A binder for this site on fatty acid binding protein 9 faces two kinds of chemistry at once: a largely hydrophobic helix, and neighbouring loops and strands rich in polar and charged groups. The candidate is an 87-residue helical minibinder. Every structure and effect described here is computed, not measured.

Target sequence: MLDPFLGTWKLVSSENFDNYLKELGMSFAARNVGGLAKPTVTISAKGEMFTIKTNGQNTEISFKLGEEFDETTADNREVKSIITLENGTLVHVQKWQGKETTIKRKIVDGKMMVVCSMNNVVSTRIYEKI

Starting binder: SELMRLKRQLERTIEAFVAVLEHERDDRRFARKAQKLLRKFARLRRRIRALDEDPRLKRYLVNLIYQAEQAYEGFRREAREAALARQ

Here is the predicted structure of the unmutated complex.
């Protein structure tokens, strides 16, 4: 079921990402960098283990669906993460210090739509397979 | 701490860098200012790596420099492509 997500993806559009990063608590300088970035994301699988590597942020997570794991995020949060597959959508929930953010990935017309939300702030980013 | 001092210096450098990318219109001034700031990123990266302090914060700051450098390369590539598309 994750086969459509596998591969390498390049960011081609981004909406409201600065406000999402601000909601995460990122500094002005870090948000400026994040807003200009066009990262490449590689999603791969080996058995039950999946890996999401973000080249532009030099980050990598490995996980099994439905199992909680520790994650140090690109913006230096120490979070508890769980990733599930819900009706074709890859749902990643990060929790830390009583806060929560959700990153949803879905394939729409051969592109990967990534919706990041925290509180009432929502950002939509589109990736194309390369 | 020395790492916190370098963090503040990096943040100021990033702000100057983004301002150059967004606002500098003269090609020679752009090239000169961008090169100067890229060299400062290289120096900051070396100094941060040399410290025996919080390794997680060090990794974050080095990755922030990397992200800024990648954003610059992306900016240059898009500008070239846009110029070619207008021909």
């Amino acid at each position: 079921m994750l086969d459509p997500f596998l591969g390498t993806w390049k960011l081609v559009s981004s909406e409201n990402f600065d406000n999402y990063l601000k909601e995460l608590g990122m500094s002005f300088a870090a948000r400026n960098v994040g807003g200009l970035a066009k990262p490449t994301v590689t999603i791969s699988a080996k058995g039950e283990m999946f890996t999401i590597k973000t080249n532009g942020q030099n980050t990598e997570i490995s996980f099994k669906l439905g199992e909680e794991f520790d994650e140090t995020t690109a913006d230096n949060r120490e979070v508890k993460s769980i990733i599930t597959l819900e009706n074709g959508t890859l749902v990643h929930v990060q929790k830390w210090q009583g806060k929560e953010t959700t990153i949803k990935r879905k394939i729409v017309d051969g592109k990967m739509m990534v919706v990041c939300s925290m509180n009432n702030v929502v950002s939509t980013r589109i990736y194309e397979k390369i | 701490s020395e790492l916190m001092r370098l963090k503040r210096q990096l943040e100021r450098t990033i702000e100057a860098f983004v301002a150059v990318l967004e606002h500098e219109r003269d090609d020679r001034r752009f090239a000169r200012k961008a090169q100067k700031l890229l060299r400062k990123f290289a120096r900051l990266r070396r100094r941060i790596r040399a410290l025996d302090e919080d390794p997680r914060l060090k990794r974050y700051l080095v990755n922030l420099i990397y992200q800024a450098e990648q954003a610059y390369e992306g900016f240059r590539r898009e500008a070239r492509e846009a110029a070619l598309a207008r021909q």

Each round mutates the template, meaning the best design so far. Residues belong to the binder unless marked as the target's.

Round 1 makes I14L and Y60I. I14, in helix 1, rests on target A29 and V33, and Y60, in helix 3, on target A74, D75 and N76. Do these mutations compromise binding?

Prediction: Yes, severely, and the template stays. No reliable bound arrangement emerges. Either position may need its original shape, but the pair cannot show which.

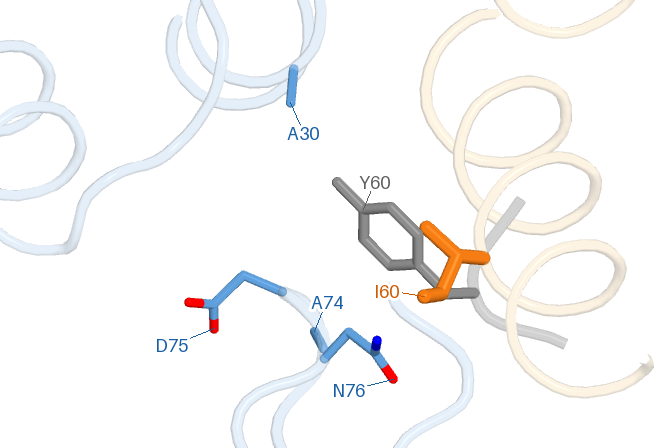
Y60I beside target A30, A74, D75 and N76, with the old side chain gray, the new one orange and target residues blue. These views use one predicted model apiece and draw its polar contacts as dashes; only those that persist from model to model count as bonds in the text.

Round 2 makes L21V and E22R in helix 1. L21 grazes target L36, and E22 has no lasting contact. Is the interaction likely to be reinforced?

Prediction: Yes, likely reinforced, and both mutations enter the template. V21 settles against target L36, and R22 hydrogen-bonds to target N32. Either contact could explain the gain.

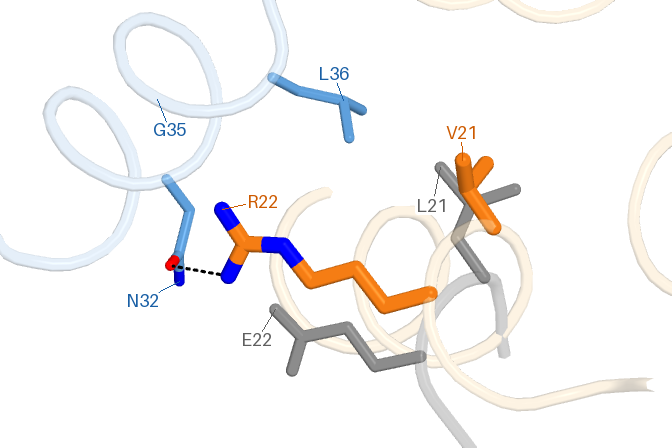
L21V and E22R with target N32, G35 and L36.

Round 3 makes E11I and E15M in helix 1, where E11 touches target A29 and E15 touches target F28. Would this variant bind more weakly than the template, or more strongly?

Prediction: More weakly, most likely, so it is set aside. I11 keeps target A29, and M15 reaches target F28, A29 and N32. However, I14 and L64 lose target V33, which may outweigh the added hydrophobic contact.

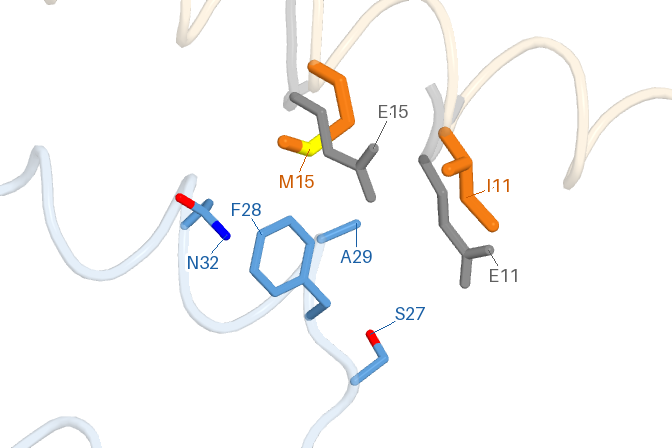
E11I and E15M with target S27, F28, A29 and N32.

Round 4 makes I14W, enlarging the side chain that meets target A29 and V33. True or false: the binder no longer binds as well as the template.

Prediction: True, it binds far less well, and I14 stays. No dependable complex is modelled, suggesting that an indole ring is too bulky to fit against the target helix here.

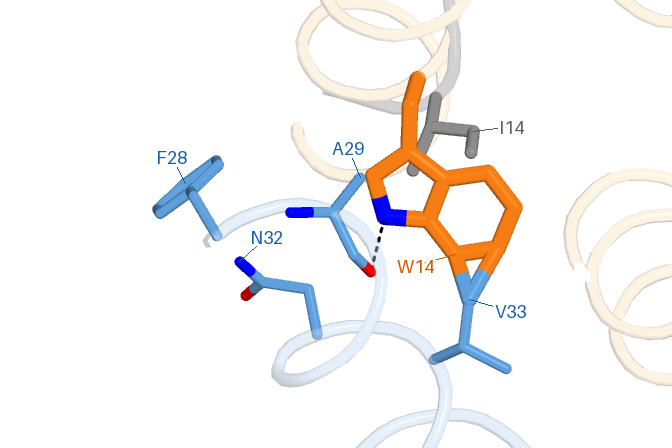
I14W with target F28, A29, N32 and V33.

Round 5 makes E15N, replacing a glutamate that lies against target F28. Does this make a weaker binder?

Prediction: Not weaker; stronger, in fact, and N15 joins the template. It keeps target F28, adds target A29 and hydrogen-bonds to target N32. A short, neutral amide seems to suit a spot that mixes hydrophobic surface with a polar partner.

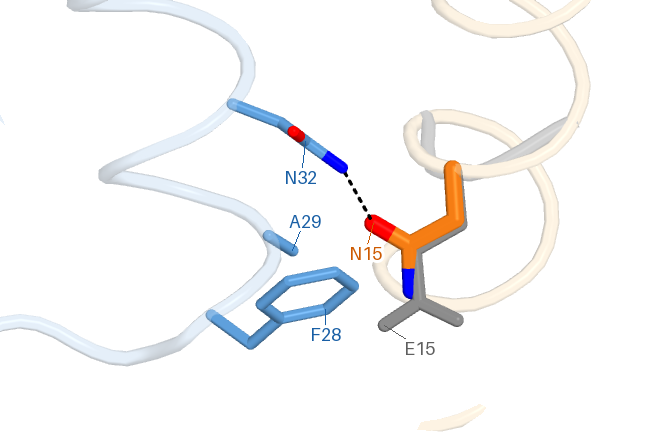
E15N with target F28, A29 and N32.

Round 6 makes N63S and A71Y in helix 3. N63 hydrogen-bonds to the backbone of target Q57, and A71 touches target L36 and A37. Is binding compromised?

Prediction: Yes, and neither mutation is kept. S63 loses the hydrogen bond, Y71 holds only target L36, and L64, Y66 and Q67 each shed a contact. Serine may be too short, or the new ring may displace helix 3.

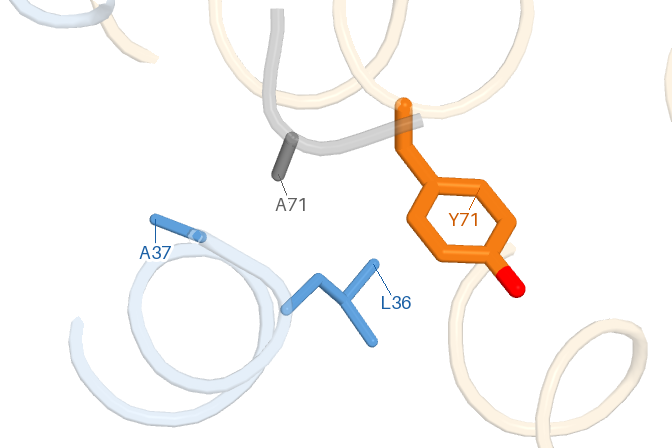
A71Y with target L36 and A37.

Round 7 makes N15L and V21Y. N15 touches target F28 and A29 and hydrogen-bonds to target N32, while V21 meets target L36. Is the pair likely to reinforce the interaction?

Prediction: No, it likely undermines it, so the template stands. Both new residues keep their packing partners, but leucine cannot make the hydrogen bond. That loss, or the bulk of Y21, may be responsible.

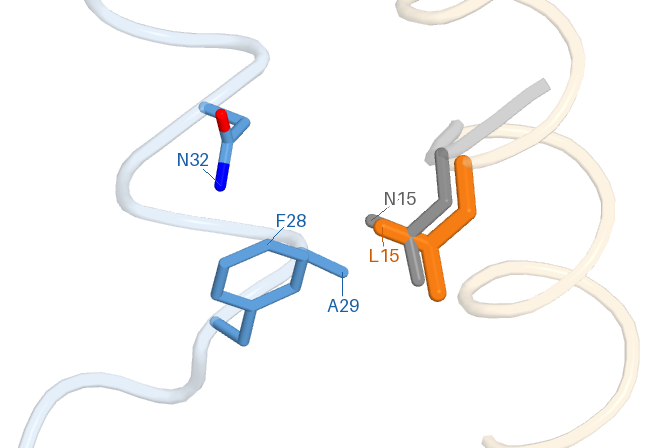
N15L with target F28, A29 and N32.

Round 8 makes R22P and E78L. R22 now only brushes target N32, G35 and L36, while the binder's E78, in helix 3, forms salt bridges with target K10 and K38. Would binding be weaker or stronger?

Prediction: Much weaker, most likely, and both are dropped. The binder cannot be placed with confidence. Proline may disrupt helix 1, and leucine cannot pair with the lysines' charges.

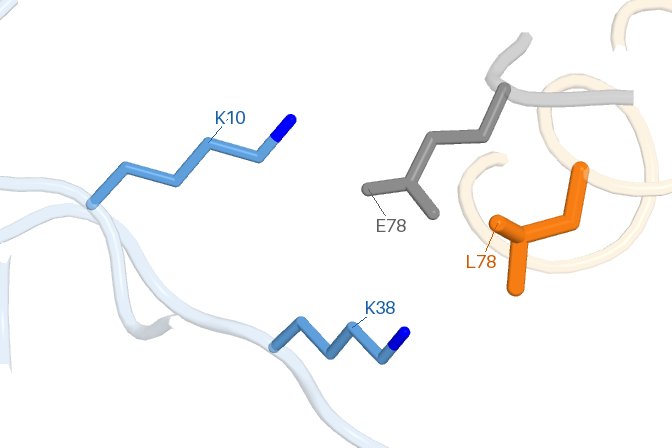
E78L, overlaid on the template's pose, with target K10 and K38.

Round 9 makes I14F and Y66T. I14 contacts target A29 and V33, and Y66, in helix 3, lies along target G56, Q57 and N58. True or false: binding falls below the template's.

Prediction: True, far below, and the template is unchanged. No trustworthy pose appears. Phenylalanine may crowd position 14, as tryptophan seems to, and threonine may cover too little of the target.

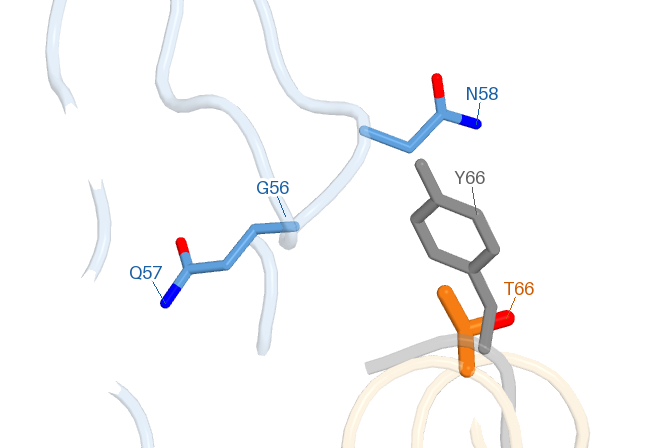
Y66T, overlaid on the template's pose, with target G56, Q57 and N58.

Round 10 makes R56E in helix 3. R56 leans on target N76 and E78, forming a salt bridge with the latter. Might this make a weaker binder?

Prediction: Yes, a weaker binder, so R56 stays. E56 merely skims target N76. The reversal removes the salt bridge and probably adds repulsion from target E78.

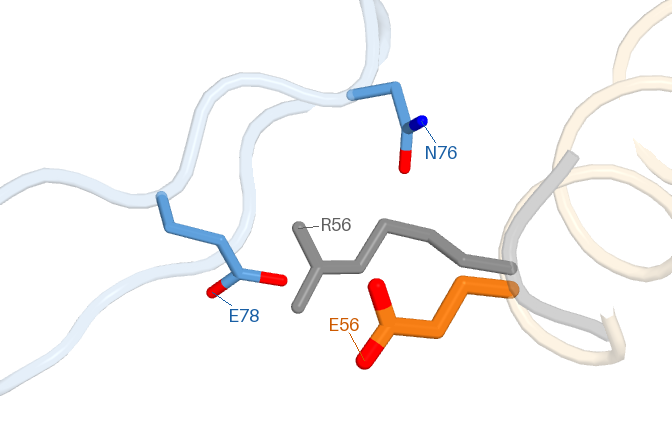
R56E with target N76 and E78.

Round 11 makes A68R and E78L in helix 3. A68 scarcely reaches target V33, and the binder's E78 pairs with target K10 and K38. Does this compromise binding?

Prediction: Yes, severely, with no credible bound arrangement, and both are discarded. Arginine may sit poorly beside a hydrophobic valine. The lost salt bridges are again suspect, although neither round isolates E78L.

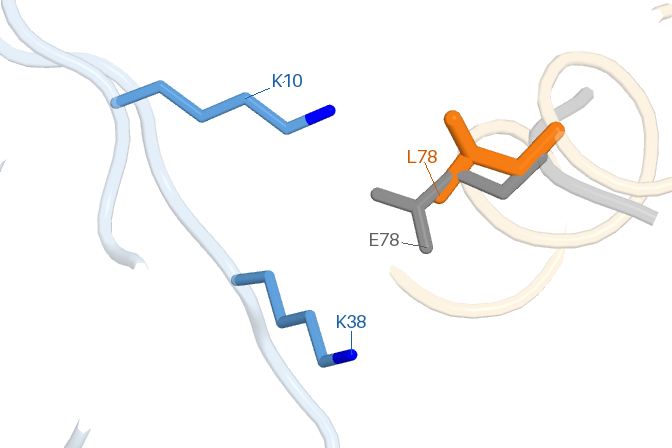
E78L near target K10 and K38, laid onto the template's pose.

Round 12 makes I14V, N15V and Y60T. I14 touches target A29 and V33; N15 engages target F28, A29 and N32; Y60 covers target D75 and N76. Is the interaction likely to be reinforced?

Prediction: No, likely greatly undermined, and none is kept. V14 retains only target A29 and V15 only target F28, while T60 trades its packing for a hydrogen bond to target N76. Thinner contact across these positions probably adds up.

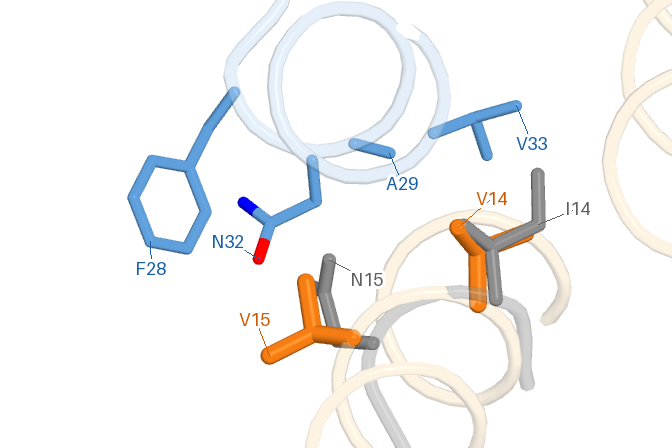
I14V and N15V with target F28, A29, N32 and V33.

Round 13 makes Y66W, changing the ring that lies on target G56, Q57 and N58. Would this variant bind more weakly or more strongly?

Prediction: Far more weakly, most likely, so the template holds. W66 touches the same residues, and elsewhere A71 loses target A37. The contacts do not explain so large a drop.

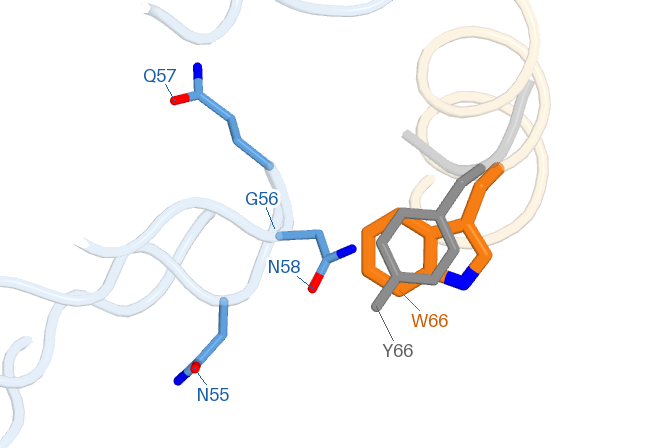
Y66W with target N55, G56, Q57 and N58.

Round 14 makes A71I and F75R in helix 3. A71 meets target L36 and A37, and F75 has no persistent target partner. True or false: the binder no longer binds as well.

Prediction: False; it binds far better, and both mutations are carried forward. I71 spans target V33, L36 and A37, while R75 makes no stable contact. V18, Y60 and Q67 gain contacts, though N15 loses target A29 and its hydrogen bond. Fuller hydrophobic packing by I71 is a plausible cause, but R75 may contribute.

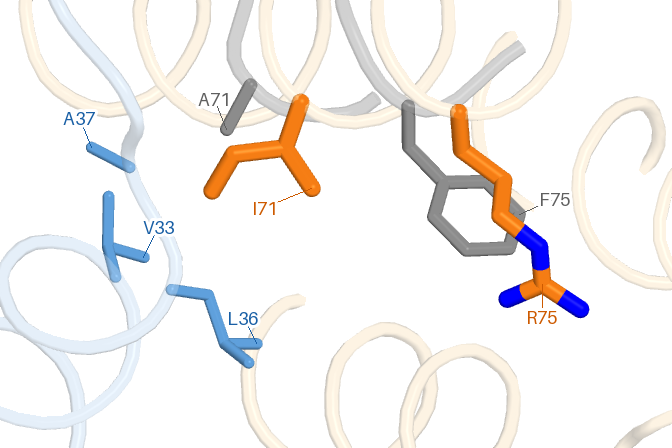
A71I and F75R with target V33, L36 and A37.

Round 15 makes V18A, Y66F and A68I. V18, in helix 1, touches target N32 and L36; Y66 covers target G56, Q57 and N58; A68 grazes target V33. Does this make a weaker binder?

Prediction: Not weaker but stronger, and all three enter the template. I68 now presses on target V33, A18 keeps target N32, and F66 keeps target Q57 and N58. N15 regains its hydrogen bond. Adding bulk at 68 while trimming 18 may improve the fit, though no single mutation can be credited.

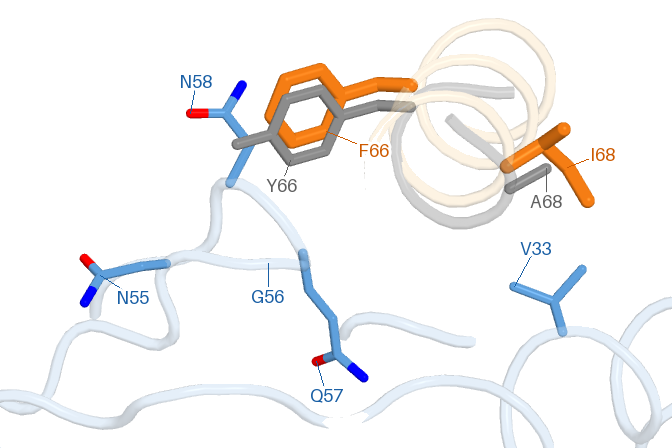
Y66F and A68I with target V33, G56, Q57 and N58.

Round 16 makes L57H and Y60H in helix 3. L57 just reaches target N76, and Y60 rests on target A74, D75 and N76. Is binding compromised?

Prediction: Yes, and both are left out. H57 holds no regular contact, H60 loses target A74, and R56 loses its hydrogen bonds to target N76. The histidines may support this patch less well.

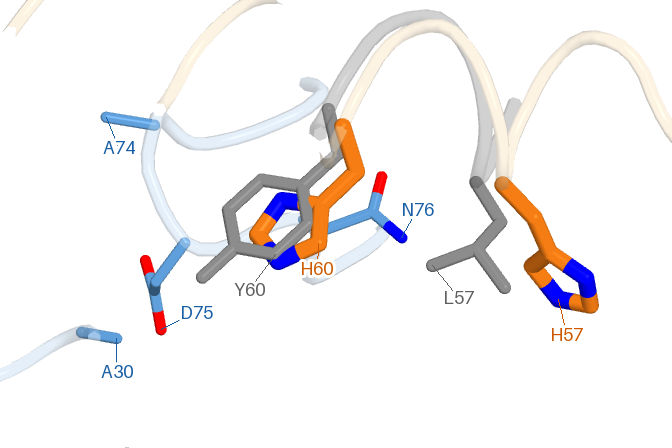
L57H and Y60H with target A30, A74, D75 and N76.

The best design is the template from round 15, predicted to bind far better than the start, with a confidently modelled interface. It carries E15N, V18A, L21V, E22R, Y66F, A68I, A71I and F75R.

Final binder: SELMRLKRQLERTINAFAAVVRHERDDRRFARKAQKLLRKFARLRRRIRALDEDPRLKRYLVNLIFQIEQIYEGRRREAREAALARQ

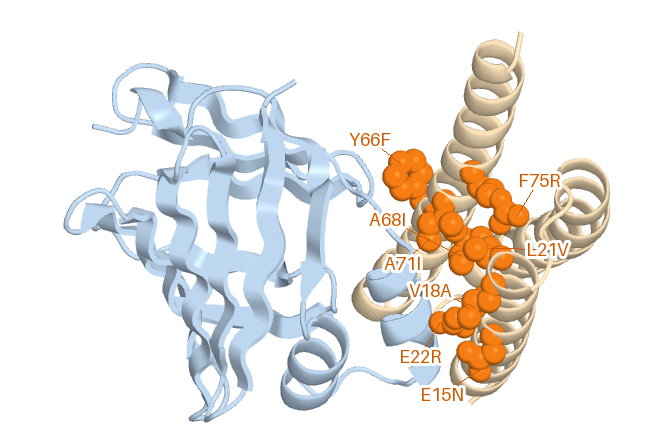
The final complex, with the target pale blue, the binder pale orange and side chains that differ from the start as orange spheres.

The predictions favor aliphatic side chains around target A29, V33, L36 and A37: isoleucine at 14, 68 and 71, supported by V21 and L64. Beside this core they favor asparagine at 15, which joins R22 in hydrogen-bonding to target N32. Single aromatic rings, Y60 and F66, cover the polar loops and strands, and N63 bonds to the backbone of target Q57. Opposite charges complete the interface, with R56 facing target E78 and the binder's E78 facing target K38.

Single mutations argue against tryptophan at 14 or 66 and against glutamate at 56. Less certainly, because they come in combinations, the predictions also disfavor other replacements of I14, hydrophobic residues at 15, smaller residues at 60, tyrosine at 21 or 71, proline at 22, arginine at 68 and loss of the acid at 78.